The target is a type III secretion protein from Methylobacterium, possibly a single domain of it. Its binding site brings together two helices, a strand and the neighboring loops, and the binder is an antibody Fv.

Target sequence: MPARTSGAGVAYSDGSTIGEALRALLGPEAGLDADGRVRLDFRGDVTLVLECPAGAEVAFLHAAVLRSDAAEHLRSALSWNLFGLPLPGAWLAFDAPERTILLCRTVPRRCDGGQLDTILAEHLGAVATLRERFAAASGEPEAAQPFASESYTFRL

Starting heavy and light chains: VH: QVQLKQSGAELVRPGASVKLSCKASGYTSTSYYINWLKKRPGQGLEWIARILFSIEFLYYNENFKDKATLTAEKSSSNVYMQLSSLTSEDSAVYFCARQFNDDDNPAAIYLGVWGTGTTVTVSS VL: DIVMTQSQKFMSTSGGDRVSITCKTSQNVEGYLAWFQQKPGQSPKLLIYSASKRYTGVSDRFTGSGSGTEFIFTISYAQSEDLADYFCHQTKTSLQTFGAGTKLELK

Backbone model:
């Protein structure tokens, strides 16, 4: 069977590009925008953002976990980066302009739709886990439980 | 062997809601789409929506976005479609179908495996 | 929306003849087109995908051709089990659309 890529000579591995993987997984209208980004909205107010910078050998996947710049939340994020994250190879980062804690990981620029599905599923699961951790550690204005700062002081 | 088992016929009153199920069996992967379609006598099929079972990625026909809600239950391998605010126009046979990708063009998708259909009758 | 037009609502066969059904699309769908068979009380059955590829287990009596905006589905030797409704389906866009169907009847 002949190759299904255009034969443009850009990617020279056996793997699909991220653009090809997006179309295979999400349909013919899926793809990166002019800036190399795509936003994927999911149930539960979760948005995954995939960024594929020009010339980079990897892409980046990120999602908001908590909108906060509270010192206790930032301390927890840094602490969990040290062996405490539910997804190996991911990290928590602070988006200062948006005052938001993001879960980030790298994504191979060459992957197929099945590999991309696994990557997205793993990230969604990790976001859910981390959101539960932050909720258990503190009270939220619209949540049933009050802020619980003790969760941070007992960690070593 | 891949099969789609749909729930039984429904007789419902106007204004009510109904939840239809589609259970996949014979699959070893969760990386598949289930599509839902509506068939009324004398009319062509209408595509309602699809859901990627693994991550619950959703695509809706705009005409059905306020009518249909798709969800998935991983523990039972079920996909559900809830139809709300039922009217006589919603009386139809509803099918679920699993899509596959053309090996030669993975962006091309088609509906190869179909459920047996669920008849919904909205009483007047 | 991409409108799928099957101008023939009914076609007749005496058995053993060649039957061709046409589907026209309101926009270029390239080769993103499928053909289905549906019998009363049954689920649709995929026969042809990507304009001309036969689905698993489909008889070679069924062929598809065309591209762009005009497509033809052909039964090379019509048999009694072929009496059914036949409709086209496009997947070029995320909003999938279907033809209204052509019913093949016994003459």
């Amino acid at each position: 069977m002949p190759a299904r890529t255009s034969g443009a000579g850009v990617a020279y591995s056996d793997g699909s590009t991220i653009g090809e993987a997006l179309r295979a997984l999400l349909g013919p209208e899926a793809g990166l925008d002019a800036d190399g980004r795509v936003r994927l909205d999911f149930r539960g107010d979760v948005t995954l953002v995939l960024e594929c910078p020009a010339g980079a050998e990897v892409a980046f996947l990120h999602a908001a976990v908590l909108r906060s710049d509270a010192a206790e939340h930032l301390r927890s994020a840094l602490s969990w980066n040290l062996f405490g994250l539910p997804l190996p190879g991911a990290w928590l980062a602070f988006d200062a302009p948006e005052r938001t804690i993001l879960l980030c990981r790298t994504v191979p620029r060459r992957c197929d739709g099945g590999q991309l599905d696994t990557i997205l599923a793993e990230h969604l699961g990790a976001v859910a886990t981390l959101r539960e951790r932050f909720a258990a550690a503190s009270g939220e204005p619209e949540a049933a439980q009050p802020f619980a700062s003790e969760s941070y002081t007992f960690r070593l | 062997q891949v099969q789609l088992k749909q729930s039984g016929a429904e007789l419902v009153r106007p204004g009510a809601s109904v939840k239809l199920s589609c259970k996949a069996s014979g699959y070893t992967s969760t990386s598949y789409y289930i599509n839902w379609l509506k068939k009324r006598p004398g009319q062509g099929l209408e595509w309602i929506a699809r859901i990627l079972f693994s991550i619950e990625f959703l695509y809706y026909n705009e005409n059905f976005k306020d009518k249909a809600t798709l969800t998935a239950e991983k523990s039972s391998s079920n996909v559900y479609m809830q139809l709300s605010s039922l009217t006589s126009e919603d009386s139809a046979v509803y099918f679920c179908a699993r899509q596959f990708n053309d090996d030669d063009n993975p962006a091309a998708i088609y509906l190869g495996v179909w459920g047996t259909g669920t008849t919904v009758t909205v009483s007047s | 929306d991409i409108v799928m037009t099957q101008s023939q609502k009914f076609m007749s066969t005496s058995g053993g003849d060649r039957v061709s059904i046409t589907c026209k699309t309101s926009q270029n769908v390239e080769g993103y087109l499928a053909w289905f068979q549906q019998k009363p009380g049954q689920s649709p059955k995929l026969l042809i995908y990507s304009a001309s590829k036969r689905y698993t287990g489909v008889s070679d009596r069924f062929t598809g051709s065309g591209s762009g905006t005009e497509f033809i589905f052909t039964i090379s030797y019509a048999q009694s089990e072929d009496l059914a409704d036949y409709f086209c389906h496009q997947t070029k866009t995320s909003l999938q659309t279907f033809g209204a169907g052509t019913k093949l009847e016994l003459k």

On the target, one helix supplies Arg23 to Leu26 and leads into a loop running from Gly27 to Glu29. The strand carries Leu40 to Phe42, followed by Arg43, and the other helix contributes Asp117, Leu120, Ala121 and Leu124. Residues are numbered sequentially along each chain, without an antibody numbering scheme.

All structures and effects on binding here are computed by a structure prediction model, and none is measured. Each design adds one mutation to the reference, the best design so far, which at first is the starting antibody.

## Heavy Phe57 to Ser

Heavy Phe57, in CDR-H2, rests against target Leu26, Leu40 and Phe42. With Ser in its place, predicted binding is far weaker, and the model cannot place the antibody reliably. A small polar side chain probably leaves this hydrophobic patch uncovered.

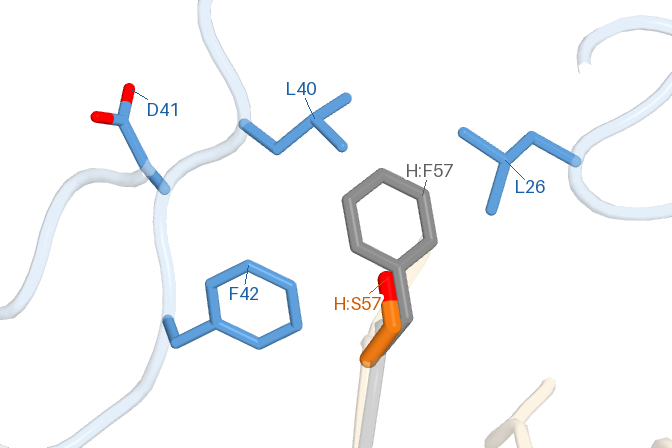
Heavy Phe57 to Ser, overlaid on the reference pose near target Leu26, Leu40 and Phe42, with the old side chain gray, the new one orange and target residues blue. The close-ups each come from a single predicted structure, whose polar contacts are dashed; the text goes by what most predictions agree on, which may be fewer bonds.

## Heavy Leu52 to Ala

Heavy Leu52, also in CDR-H2, lies against target Leu25. Shortening it to Ala is predicted to be strongly deleterious. No dependable binding pose emerges, perhaps because a methyl group is too short to maintain the leucine-to-leucine contact.

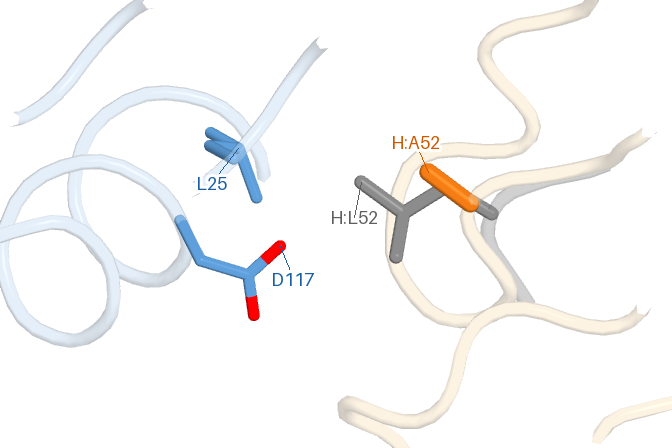
Heavy Leu52 to Ala, with target Leu25 and Asp117.

## Heavy Phe57 to Val

This design puts Val where heavy Phe57 meets target Leu26, Leu40 and Phe42. The modelled interaction gets much weaker, and the pose is uncertain. Hydrophobicity alone seems insufficient: Val is nonpolar but lacks the reach and broad face of the ring.

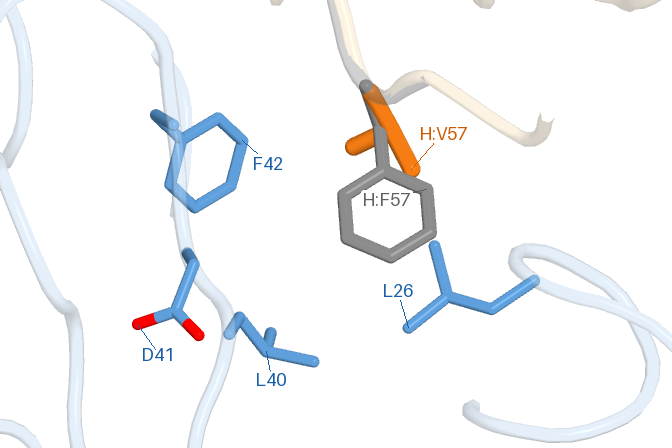
Heavy Phe57 to Val, overlaid on the reference pose near target Leu26, Leu40 and Phe42.

## Heavy Leu52 to Phe

Here heavy Leu52, the partner of target Leu25, becomes Phe. The mutation is predicted to destabilize the complex severely, leaving no trustworthy pose. Taken with the Ala design, this suggests a space that fits Leu closely, too large for a methyl and awkward for a ring.

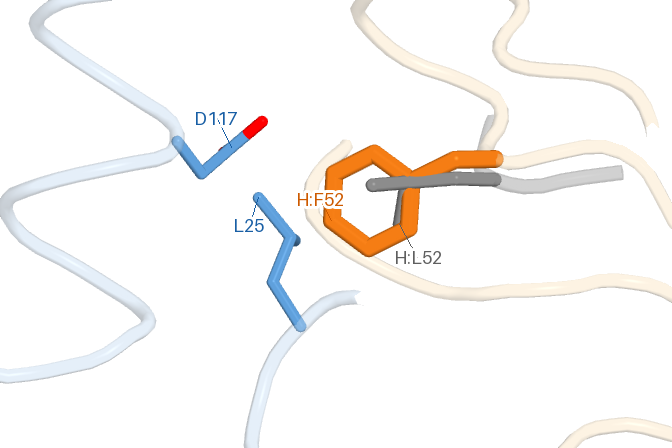
Heavy Leu52 to Phe, with target Leu25 and Asp117.

## Heavy Tyr33 to Leu

Heavy Tyr33, in CDR-H1, both contacts target Leu25 and hydrogen-bonds to its backbone. Predicted binding is weaker with Leu. The new side chain only grazes target Ala24 and Leu25, and the antibody shifts, with heavy Glu56 forming a salt bridge to target Arg43. That gain apparently cannot make up for losing the ring and its hydrogen bond.

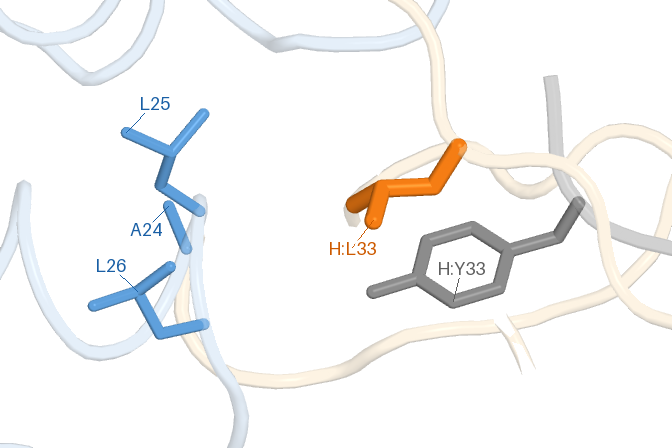
Heavy Tyr33 to Leu, with target Ala24, Leu25 and Leu26.

## Heavy Ile55 to Leu

Heavy Ile55, in CDR-H2, nestles among target Phe42, Leu120, Ala121 and Leu124, where strand meets helix. Swapping it for its isomer Leu is predicted to be highly deleterious, and the model finds no convincing pose. The side chains match in size but branch at different carbons, so shape is the likely issue, either in the pocket or in the antibody loop itself.

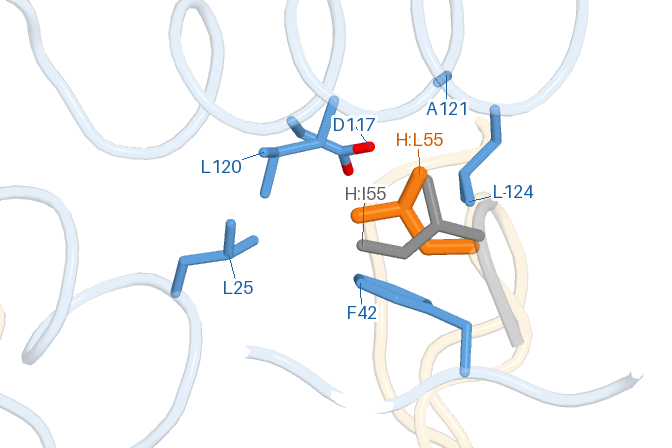
Heavy Ile55 to Leu, with target Phe42, Leu120, Ala121 and Leu124.

## Heavy Arg50 to Phe

Heavy Arg50, in CDR-H2, donates a hydrogen bond to the backbone of target Leu26. With Phe, the modelled interaction gets far weaker and the antibody's placement becomes unreliable. Carbonyls at the end of a helix often lack partners within their own chain. Arg can probably satisfy one here, whereas Phe has no donor to offer.

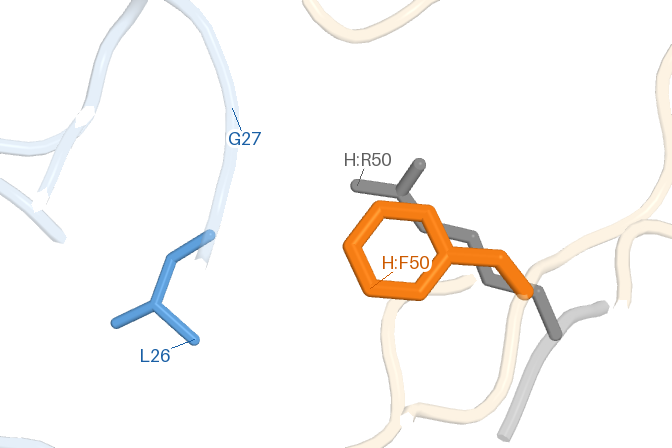
Heavy Arg50 to Phe, with target Leu26 and Gly27.

## Heavy Ala107 to Trp

Heavy Ala107, in CDR-H3, touches target Arg23 and Pro28. Enlarging it to Trp is predicted to be neutral, so Ala stays. The indole lies against target Glu20 and Arg23 in a shifted pose, and heavy Glu56 again pairs with target Arg43. There seems to be room for bulk, but the side chain trades one contact for another.

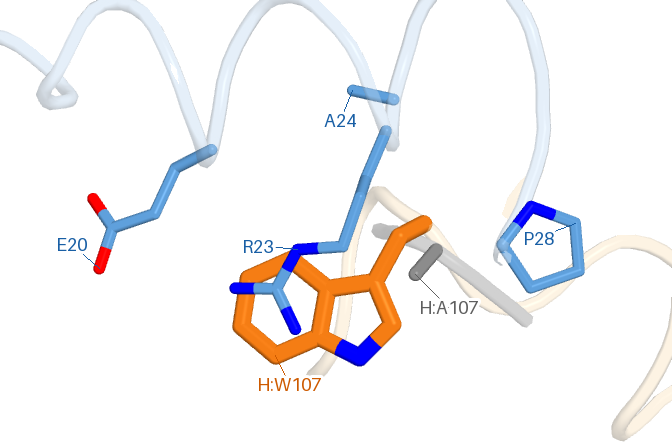
Heavy Ala107 to Trp, with target Glu20, Arg23, Ala24 and Pro28.

## Heavy Ser31 to Gly

Heavy Ser31, in CDR-H1, hydrogen-bonds to target Asp117. Predicted binding is much weaker with Gly, and no pose can be assigned with confidence. Gly removes a hydroxyl well suited to a carboxylate and may also loosen the loop. This design cannot separate the two effects.

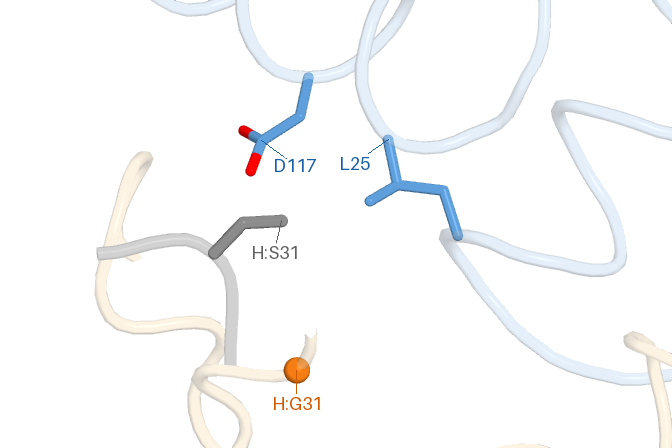
Heavy Ser31 to Gly, overlaid on the reference pose near target Leu25 and Asp117.

## Heavy Asp104 to Gln

Heavy Asp104, in CDR-H3, has no persistent contact with the target. Changing it to Gln leaves predicted binding about the same, and the reference is retained. Gln finds no lasting partner either, which probably explains the indifference. The salt bridge from heavy Glu56 to target Arg43 appears here too, without a net predicted gain.

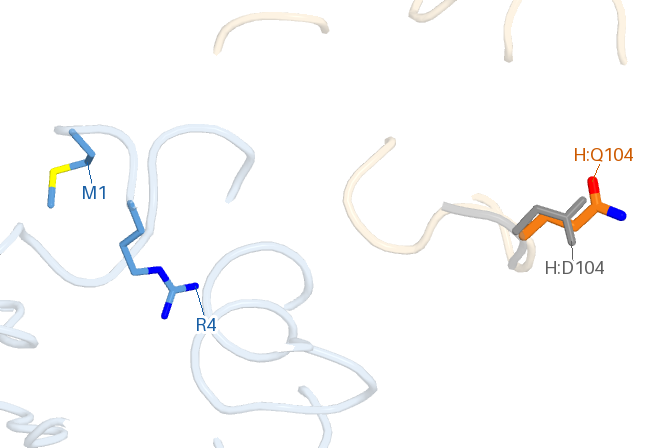
Heavy Asp104 to Gln, with target Met1 and Arg4.

## Heavy Ile109 to Phe

Heavy Ile109, further along CDR-H3, also makes no consistent target contact. Phe is predicted to be strongly beneficial, and this design becomes the reference. The ring reaches target Pro28, and light Tyr32 now settles against the same proline. Aromatic faces pair well with proline rings, so the gain plausibly comes from both chains closing around this loop.

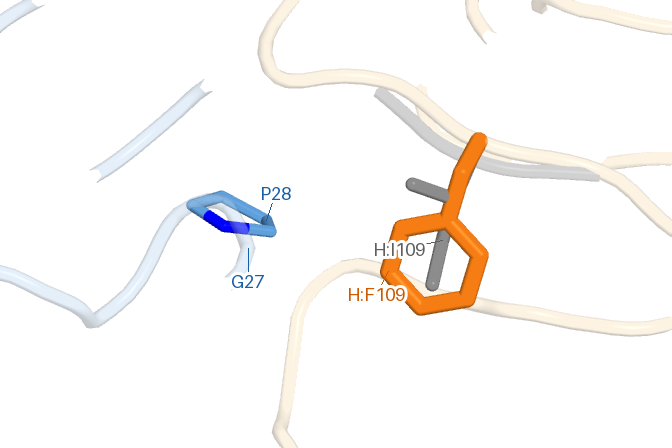
Heavy Ile109 to Phe, with the earlier binder overlaid on the variant's pose near target Gly27 and Pro28.

## Heavy Glu56 to Asn

In the reference, which now carries heavy Phe109, heavy Glu56 of CDR-H2 only brushes target Arg43. Mutating it to Asn is predicted to destabilize the complex. Asn hydrogen-bonds to the backbone of target Glu150 and meets target Tyr152 through packing and a backbone-to-backbone hydrogen bond. Meanwhile, heavy framework Leu70 loses its backbone hydrogen bond to target Arg43. The new contacts with the target's C-terminal stretch seem a poor exchange for that bond and a negative charge near the arginine.

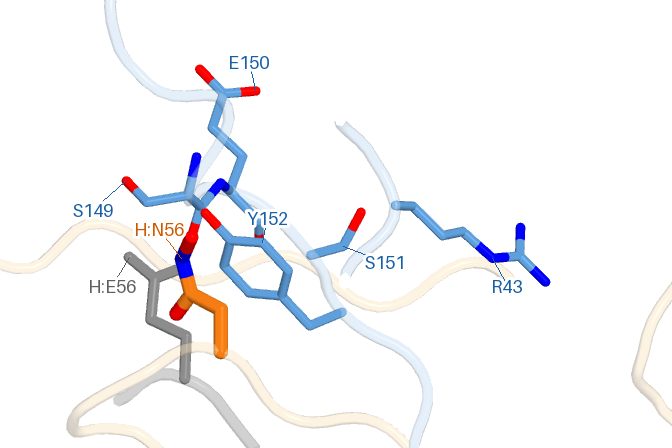
Heavy Glu56 to Asn, with target Arg43, Glu150 and Tyr152.

## Light Ser94 to Asn

Light Ser94, in CDR-L3, hydrogen-bonds to target Glu29 through both backbone and side chain. With Asn the modelled interaction gets stronger, and the mutation joins heavy Phe109 in the reference. Asn keeps this hydrogen bonding and also packs against Glu29. The pose adjusts, bringing heavy Phe109 onto target Gly27 and heavy Glu56 into a salt bridge with target Arg43. The larger amide probably allows a closer fit along the loop.

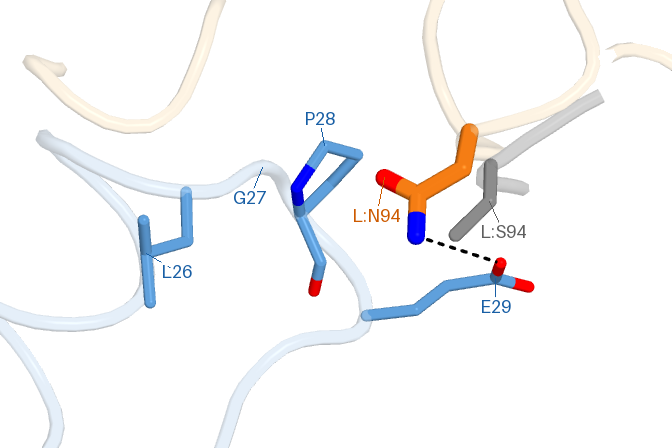
Light Ser94 to Asn, with target Gly27, Pro28 and Glu29.

## Heavy Phe57 to Asn

The updated reference still has heavy Phe57 over target Leu26, Leu40 and Phe42. Asn at this position makes predicted binding far weaker. The antibody moves, and Asn retains contact with Leu26 alone. As with Ser and Val, the likely problem is a side chain too small to span from helix to strand.

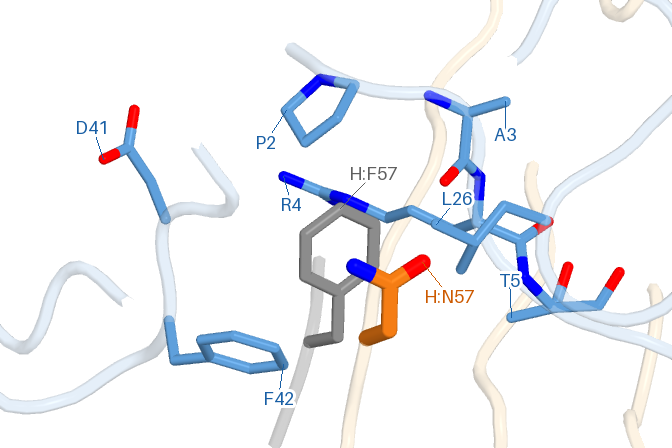
Heavy Phe57 to Asn, with target Leu26, Asp41 and Phe42.

## Light Thr93 to Arg

Light Thr93, in CDR-L3, makes only glancing contact with target Pro28 and Glu29. Arg is predicted to be neutral and is not carried forward. It does lie along Glu29 and form a salt bridge with it. The cost of stripping water from both charges and ordering a flexible side chain may cancel the attraction.

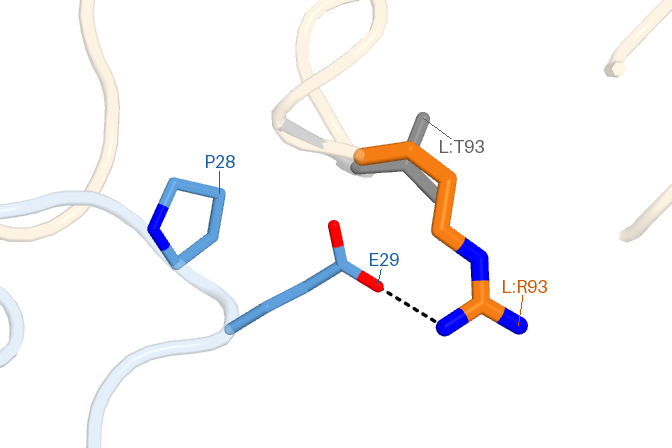
Light Thr93 to Arg, with target Pro28 and Glu29.

## Heavy Leu52 to Phe in the updated reference

Heavy Leu52, which contacts target Leu25, is again changed to Phe, now alongside heavy Phe109 and light Asn94. The mutation is predicted to be strongly deleterious in this background too. This time the ring can be seen against target Leu25 and Asp117. Heavy Leu58 comes to rest on target Arg43, while heavy Leu70 loses its backbone hydrogen bond to that residue. The extra bulk may disturb how CDR-H2 and the adjoining framework sit on the target.

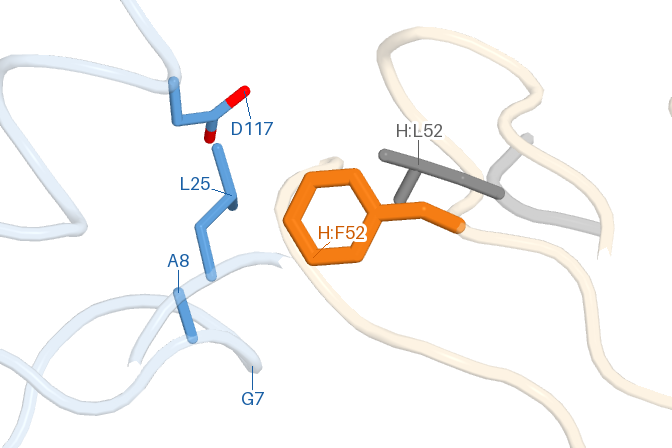
Heavy Leu52 to Phe, with target Gly7, Ala8, Leu25 and Asp117.

## Heavy Tyr33 to Trp

Heavy Tyr33, which leans on target Leu25 and hydrogen-bonds to its backbone, becomes Trp. This is predicted to stabilize the complex, and the design becomes the reference. Trp preserves the hydrogen bond to the Leu25 backbone while its ring packs against target Leu26. Unlike Leu, it combines an aromatic surface with a donor, and its broader ring probably covers the helix end better than Tyr does.

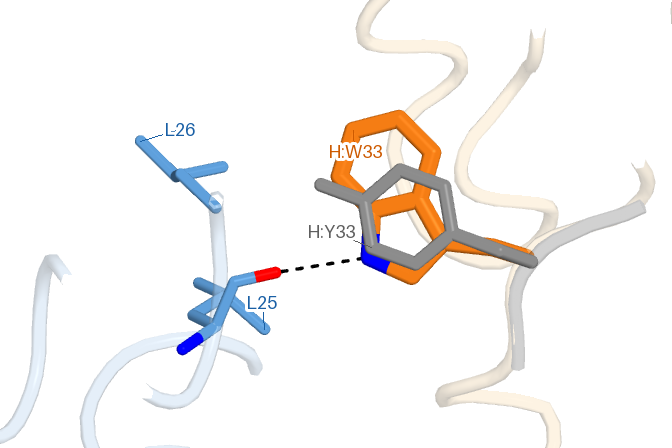
Heavy Tyr33 to Trp, with target Leu25 and Leu26.

## The resulting antibody

The best design combines heavy Ile109 to Phe, light Ser94 to Asn and heavy Tyr33 to Trp. Its interface is modelled with confidence, and its predicted binding is far stronger than that of the starting antibody.

Final heavy and light chains: VH: QVQLKQSGAELVRPGASVKLSCKASGYTSTSYWINWLKKRPGQGLEWIARILFSIEFLYYNENFKDKATLTAEKSSSNVYMQLSSLTSEDSAVYFCARQFNDDDNPAAFYLGVWGTGTTVTVSS VL: DIVMTQSQKFMSTSGGDRVSITCKTSQNVEGYLAWFQQKPGQSPKLLIYSASKRYTGVSDRFTGSGSGTEFIFTISYAQSEDLADYFCHQTKTNLQTFGAGTKLELK

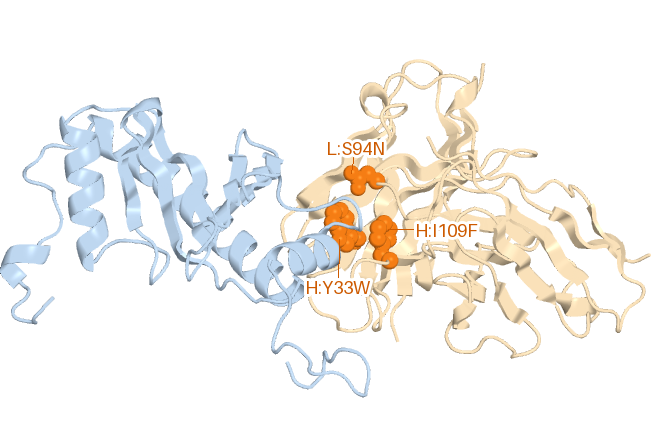
The whole final complex, with the target pale blue, the binder pale orange and the side chains that differ from the start as orange spheres.

## What this target wants from a binder

The predictions favor a closely fitted hydrophobic core from CDR-H2: heavy Leu52 on target Leu25, heavy Ile55 between target Phe42 and the helix bearing Leu120 to Leu124, and heavy Phe57 across target Leu26, Leu40 and Phe42. Every substitution tried at these positions is predicted to be strongly deleterious, even Ile to Leu.

Around that core, they favor hydrogen-bond donors. Heavy Trp33 and Arg50 engage the backbone of target Leu25 and Leu26, and heavy Ser31 engages target Asp117. Heavy Asn101, Tyr59 and Ser54 also bond to the target's Ala24 backbone, Leu26 backbone and Asp117, respectively, but are untested. Near target Arg43, the models prefer Glu to Asn at heavy position 56, with the heavy Leu70 backbone bond intact.

The predicted gains come from an aromatic donor at heavy position 33, an aromatic ring at heavy position 109 against target Gly27 and Pro28, and an amide at light position 94 against target Glu29. Extra bulk at heavy position 107 and a salt bridge from light position 93 bring no predicted benefit. The models argue most against reshaping the core or removing the donors around it.